User: The target is a TonB-dependent receptor plug domain-containing protein.

Target sequence: MAANKESKPENTSTNTTAPTQLSGEVIDKNTNETLVGVKVTIDGTDKVAYTDFDGKYRFDNLKPGKYKLTASYISYENSTVENILLTPKANEVDFSLKNSN

Starting nanobody, numbered sequentially along the chain: QVQLVESGGGLVQAGGSLRLSCAASGFTFSLRTMAWFRRAPGKEREFVAAIIFSVGAAFYTDSVKGRFTISRDHAKNTVSLQMNSLRPEDTAVYYCAASLLKYLTIDAEAYDYWGQGTRVTVSA

Reply: All structures and binding outcomes here are computed predictions, not measurements.

User: Is the effect of the nanobody edit L104Y on predicted affinity positive, negative or null?

Reply: Strongly negative. In the parent, meaning the best design so far, L104 of CDR3 lies against target L85 and T87, and its backbone hydrogen-bonds to that of L85. With tyrosine there is no reliable pose, possibly because the ring fits poorly where leucine sits.

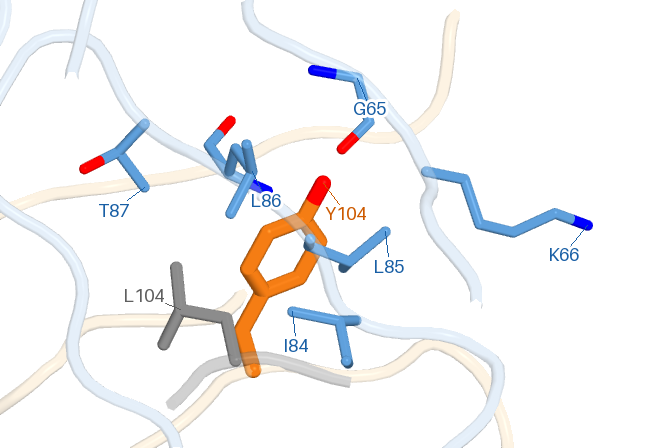
L104Y laid onto the parent's pose near target L85 and T87, with the old side chain gray, the new one orange and target residues blue. Each close-up shows one of several predicted models, with close polar atoms joined by dashes; the description keeps to bonds found in a majority of the models.

User: Should I expect L104T to leave binding intact, or change it?

Reply: Expect a large change for the worse. The candidate cannot be placed with confidence. Threonine could offer the same backbone bond, so its short, polar side chain probably fails to replace leucine's packing on target L85 and T87.

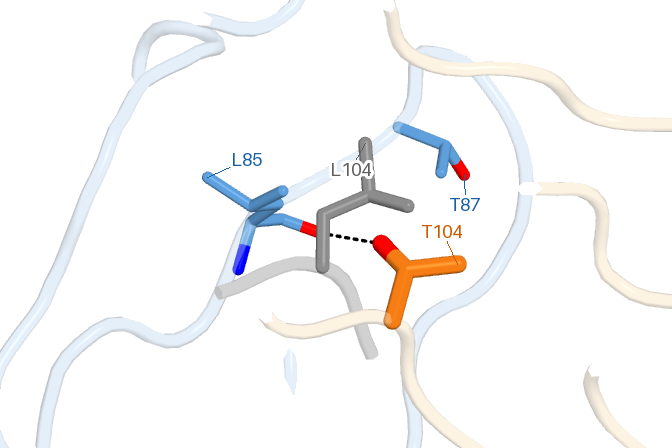
L104T beside target L85 and T87.

User: Is the Y103N candidate predicted to bind more tightly or more loosely than the parent?

Reply: Far more loosely. Y103 in CDR3 rests on a hydrophobic patch formed by target strand residues V81, I84 and V93. Asparagine gives no dependable pose and is likely too small and polar to cover that patch.

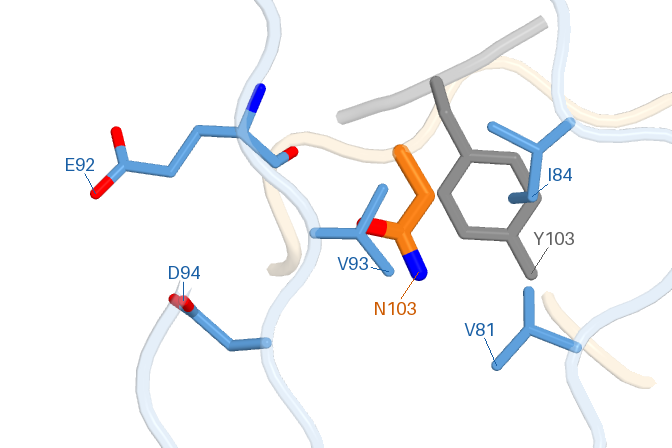
Y103N with target V81, I84 and V93.

User: Is F59V worse than the parent in modelled binding?

Reply: No, they're comparable, and the parent stays. Valine keeps the contact that F59, in CDR2, makes with target L85, although the pose shifts and binder A57 loses touch with target K89. The aromatic ring seems dispensable here.

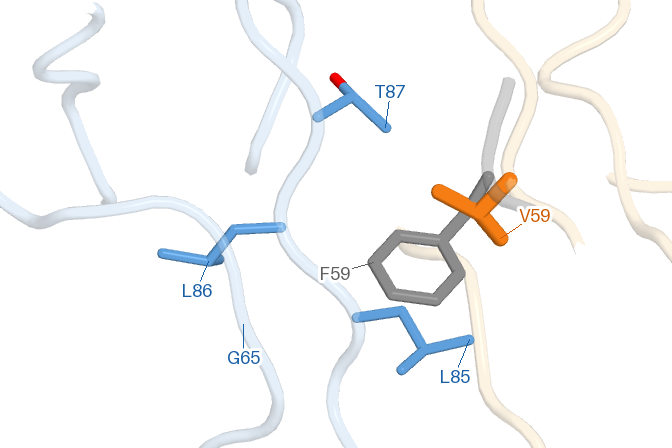
F59V near target G65, L85 and T87.

User: Is predicted binding impaired by Y103V?

Reply: Yes, severely. Tyrosine's contacts with target V81, I84 and V93 give way to an uncertain pose. Valine is hydrophobic but short, which suggests that nonpolar character alone is not enough.

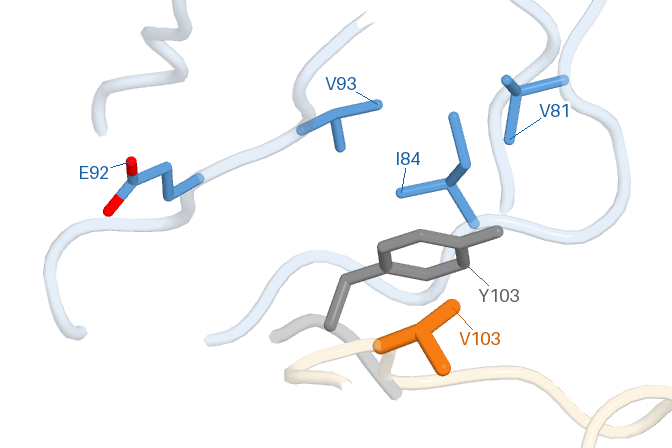
Y103V laid onto the parent's pose, with target V81, I84 and V93.

User: Does Y103M improve modelled binding, or is it a liability?

Reply: It's a major liability, again without a trustworthy pose. Methionine has more reach than valine or asparagine, so the three results together suggest that target V81, I84 and V93 suit a broad, rigid ring.

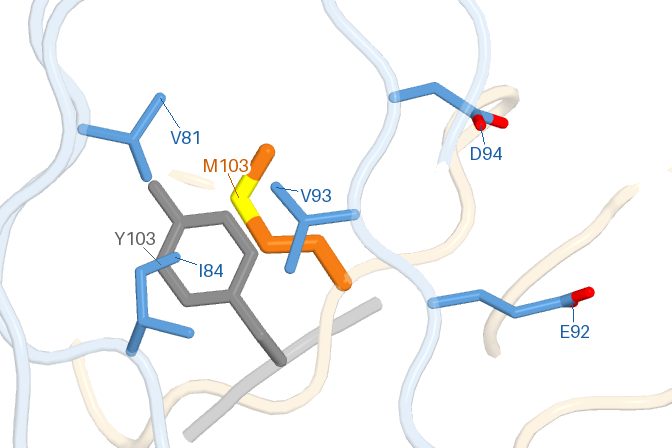
Y103M alongside target V81, I84 and V93.

User: Is the computed effect of K102S on affinity positive, negative or null?

Reply: Negative. K102 in CDR3 lies against target E92 and forms salt bridges with both E92 and D94. Serine has neither the charge nor the length for this, which may be why its complex is uncertain.

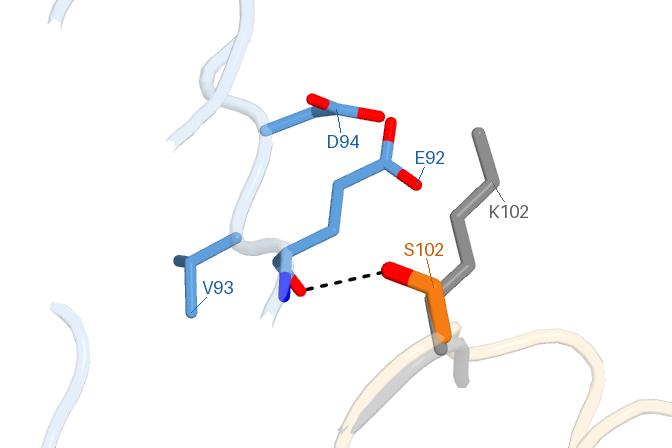
K102S with target E92 and D94.

User: Should I expect F59L to preserve binding or alter it?

Reply: Expect much weaker binding. Phenylalanine touches target L85, whereas the leucine candidate has no reliable placement. The contacts don't explain why leucine fares so poorly when valine is tolerated.

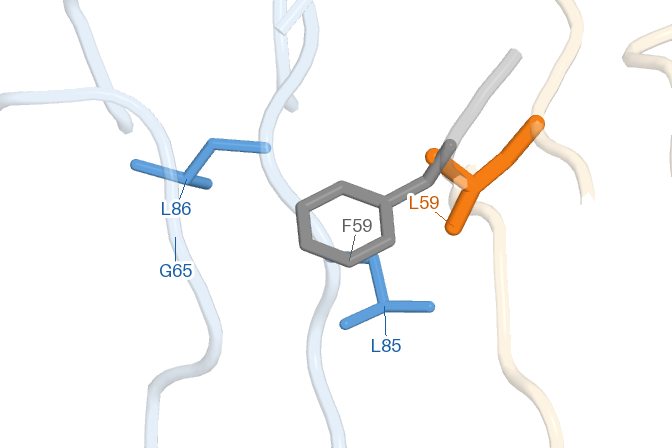
F59L near target G65, L85 and L86.

User: Does G56A make predicted binding tighter or looser?

Reply: Neither; it comes out about level, and the edit is not kept. G56 in CDR2 only grazes target T12, and alanine finds no consistent partner in the shifted pose. There seems to be little contact at stake.

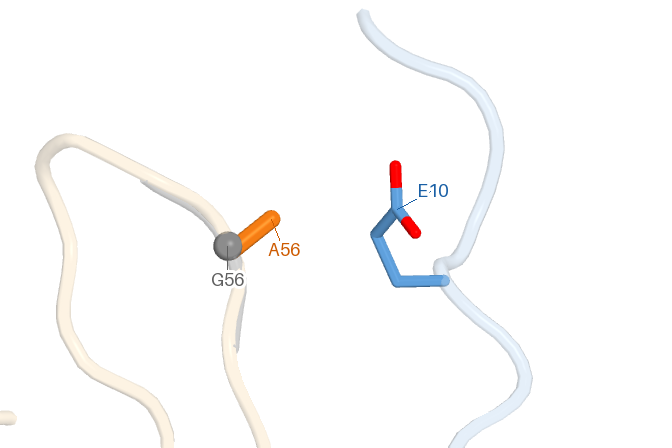
G56A near target E10, with the old binder laid onto the new pose.

User: Is T105V expected to bind worse than the parent?

Reply: Yes, worse. T105 in CDR3 hydrogen-bonds to the backbone of target N83, and with valine the pose becomes doubtful. Valine has nearly the same shape but no hydroxyl, which points to that bond as the loss.

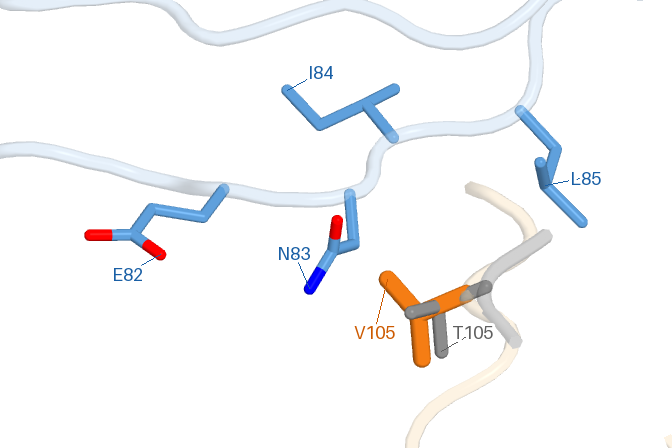
T105V beside target E82, N83 and I84.

User: Does L104N impair computed binding?

Reply: Yes, greatly, and no convincing pose emerges. Asparagine is close to leucine in size, so its polar amide is probably a poor substitute for leucine's hydrocarbon against target L85 and T87.

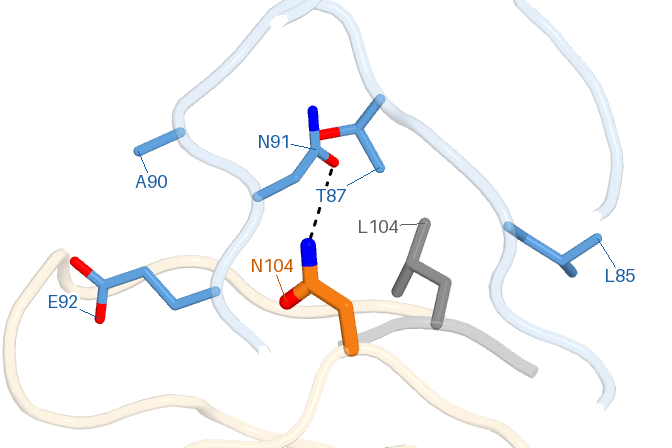
L104N with target L85, T87 and A90.

User: Is F59I a predicted improvement or a liability?

Reply: A liability, though less severe than F59L. The parent's contact with target L85 gives way to an unreliable pose. With valine tolerated and both larger aliphatic residues disfavored, no simple rule of size or hydrophobicity fits.

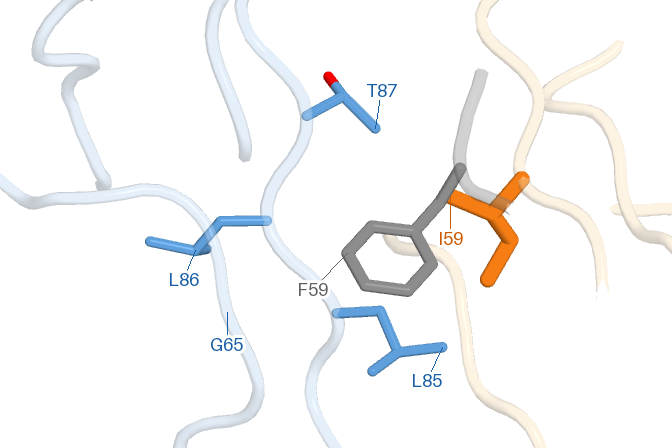
F59I near target G65, L85 and T87.

User: Is the effect of A57G on modelled affinity positive, negative or null?

Reply: Strongly positive, and this candidate becomes the parent. A57 in CDR2 presses on target loop residues T87 and K89, while glycine only brushes them and the pose shifts. Removing the methyl may relieve crowding or free the backbone, letting the rest of the interface settle better.

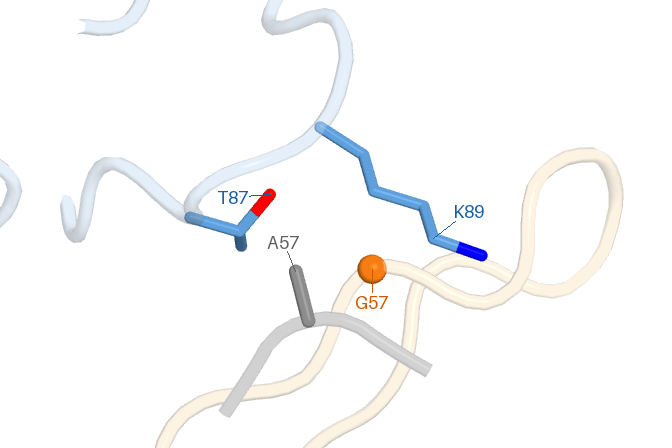
A57G beside target T87 and K89.

User: Should I expect L104Q to leave this new parent's binding intact?

Reply: No, expect it to get much worse. Leucine still pairs with the backbone of target L85 and nestles against L85 and T87, but glutamine leaves the pose unresolved. As with the other replacements here, a more polar side chain of different shape seems unsuitable.

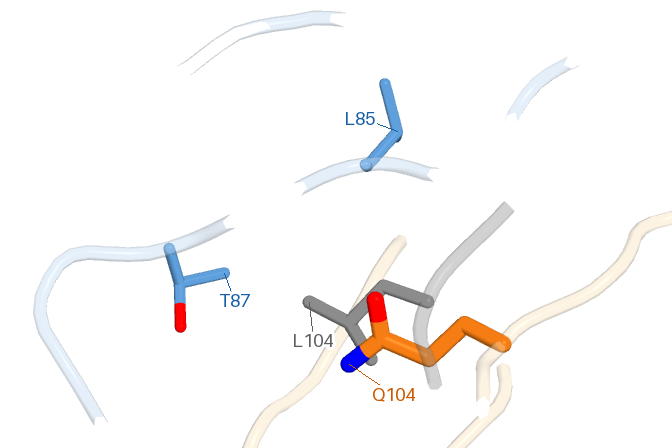
L104Q with target L85 and T87.

User: Is the I106D candidate predicted to bind more tightly or more loosely than the parent?

Reply: More tightly, so I106D is carried forward with A57G. I106 in CDR3 contacts target N83 and L85. Aspartate keeps the L85 contact and reaches target K66, forming a salt bridge that plausibly explains the gain. The pose also shifts, and binder D107 now meets target N83.

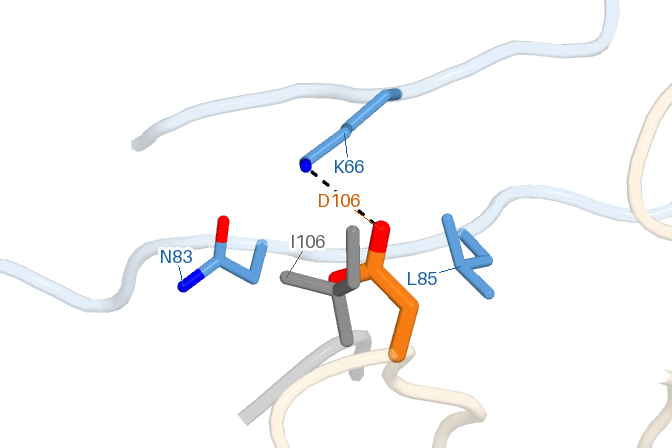
I106D among target K66, N83 and L85.

User: Is G57L worse than the parent in computed binding?

Reply: Yes, far worse. Leucine restores packing against target T87 and K89, but the binder moves: F47 loses target L85, F59 loses target G65, and V55 loses its backbone hydrogen bond to target K89. Bulk here apparently costs better contacts elsewhere, consistent with glycine beating alanine.

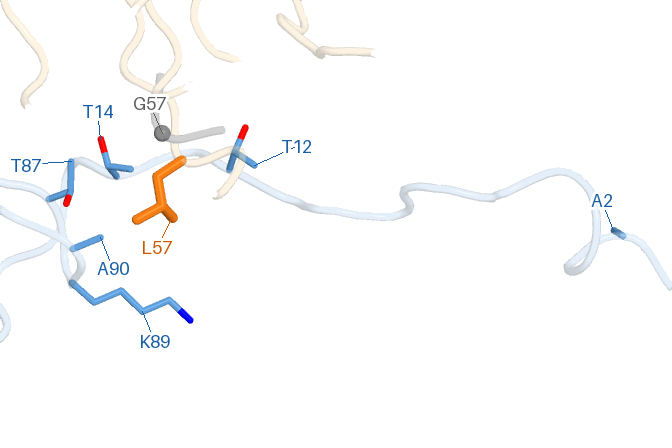
G57L near target T87, K89 and A90.

User: Is modelled binding impaired by K102N?

Reply: Yes, heavily. Asparagine still touches target E92 in a shifted pose, but the salt bridges to E92 and D94 are gone. Together with K102S, this suggests that the position needs a positive charge within reach of the acidic pair.

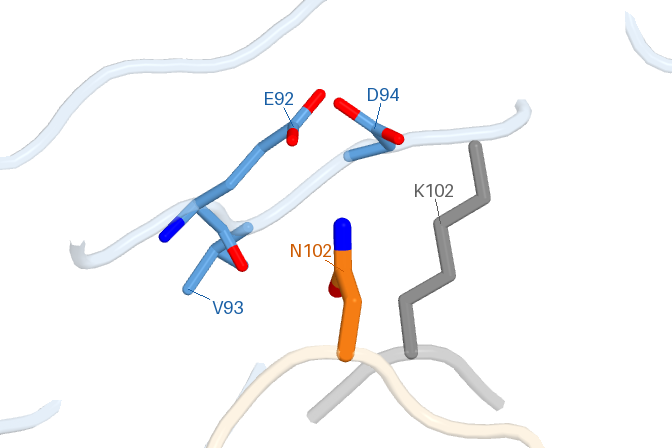
K102N beside target E92 and D94.

User: Does V55N improve predicted binding, or is it a liability?

Reply: It improves it, and the edit is kept. V55 in CDR2 hydrogen-bonds through its backbone to target K89. Asparagine retains that bond, lies against K89 and adds a hydrogen bond to the backbone of target A90. Its amide likely suits this loop because it can pair with a backbone group, which valine's side chain cannot do.

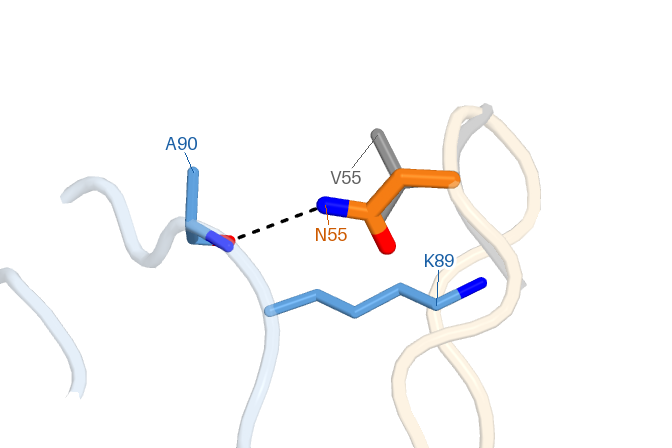
V55N with target K89 and A90.

User: Which design is best overall?

Reply: The one carrying A57G, I106D and V55N. It is predicted to bind far better than the start, and its interface is modelled with confidence.

Final sequence: QVQLVESGGGLVQAGGSLRLSCAASGFTFSLRTMAWFRRAPGKEREFVAAIIFSNGGAFYTDSVKGRFTISRDHAKNTVSLQMNSLRPEDTAVYYCAASLLKYLTDDAEAYDYWGQGTRVTVSA

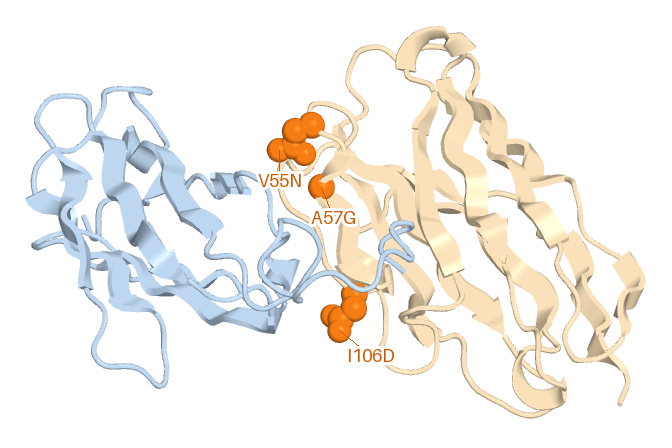
The whole final complex, with the target pale blue, the binder pale orange and the side chains that differ from the start as orange spheres.

User: What does this target want from a binder?

Reply: The predictions favor a CDR3 that combines a hydrophobic center with complementary charges on either side. Aromatic Y103 covers target V81, I84 and V93, while aliphatic L104 rests on target L85 and T87 and pairs with the L85 backbone. T105 supplies a hydroxyl for the backbone of target N83. Flanking these, positive K102 meets target E92 and D94, and negative D106 meets target K66.

In CDR2, they favor glycine at 57 and a hydrogen-bonding asparagine at 55, next to the target loop from T87 to A90. Binder F59 and framework F47 complete the packing around target L85. Valine at 59 and alanine at 56 are tolerated in the starting design, but bring no clear gain.

The predictions disfavor bulk at 57, leucine or isoleucine at 59, and giving up the charge at 102, the ring at 103, the leucine at 104 or the hydroxyl at 105.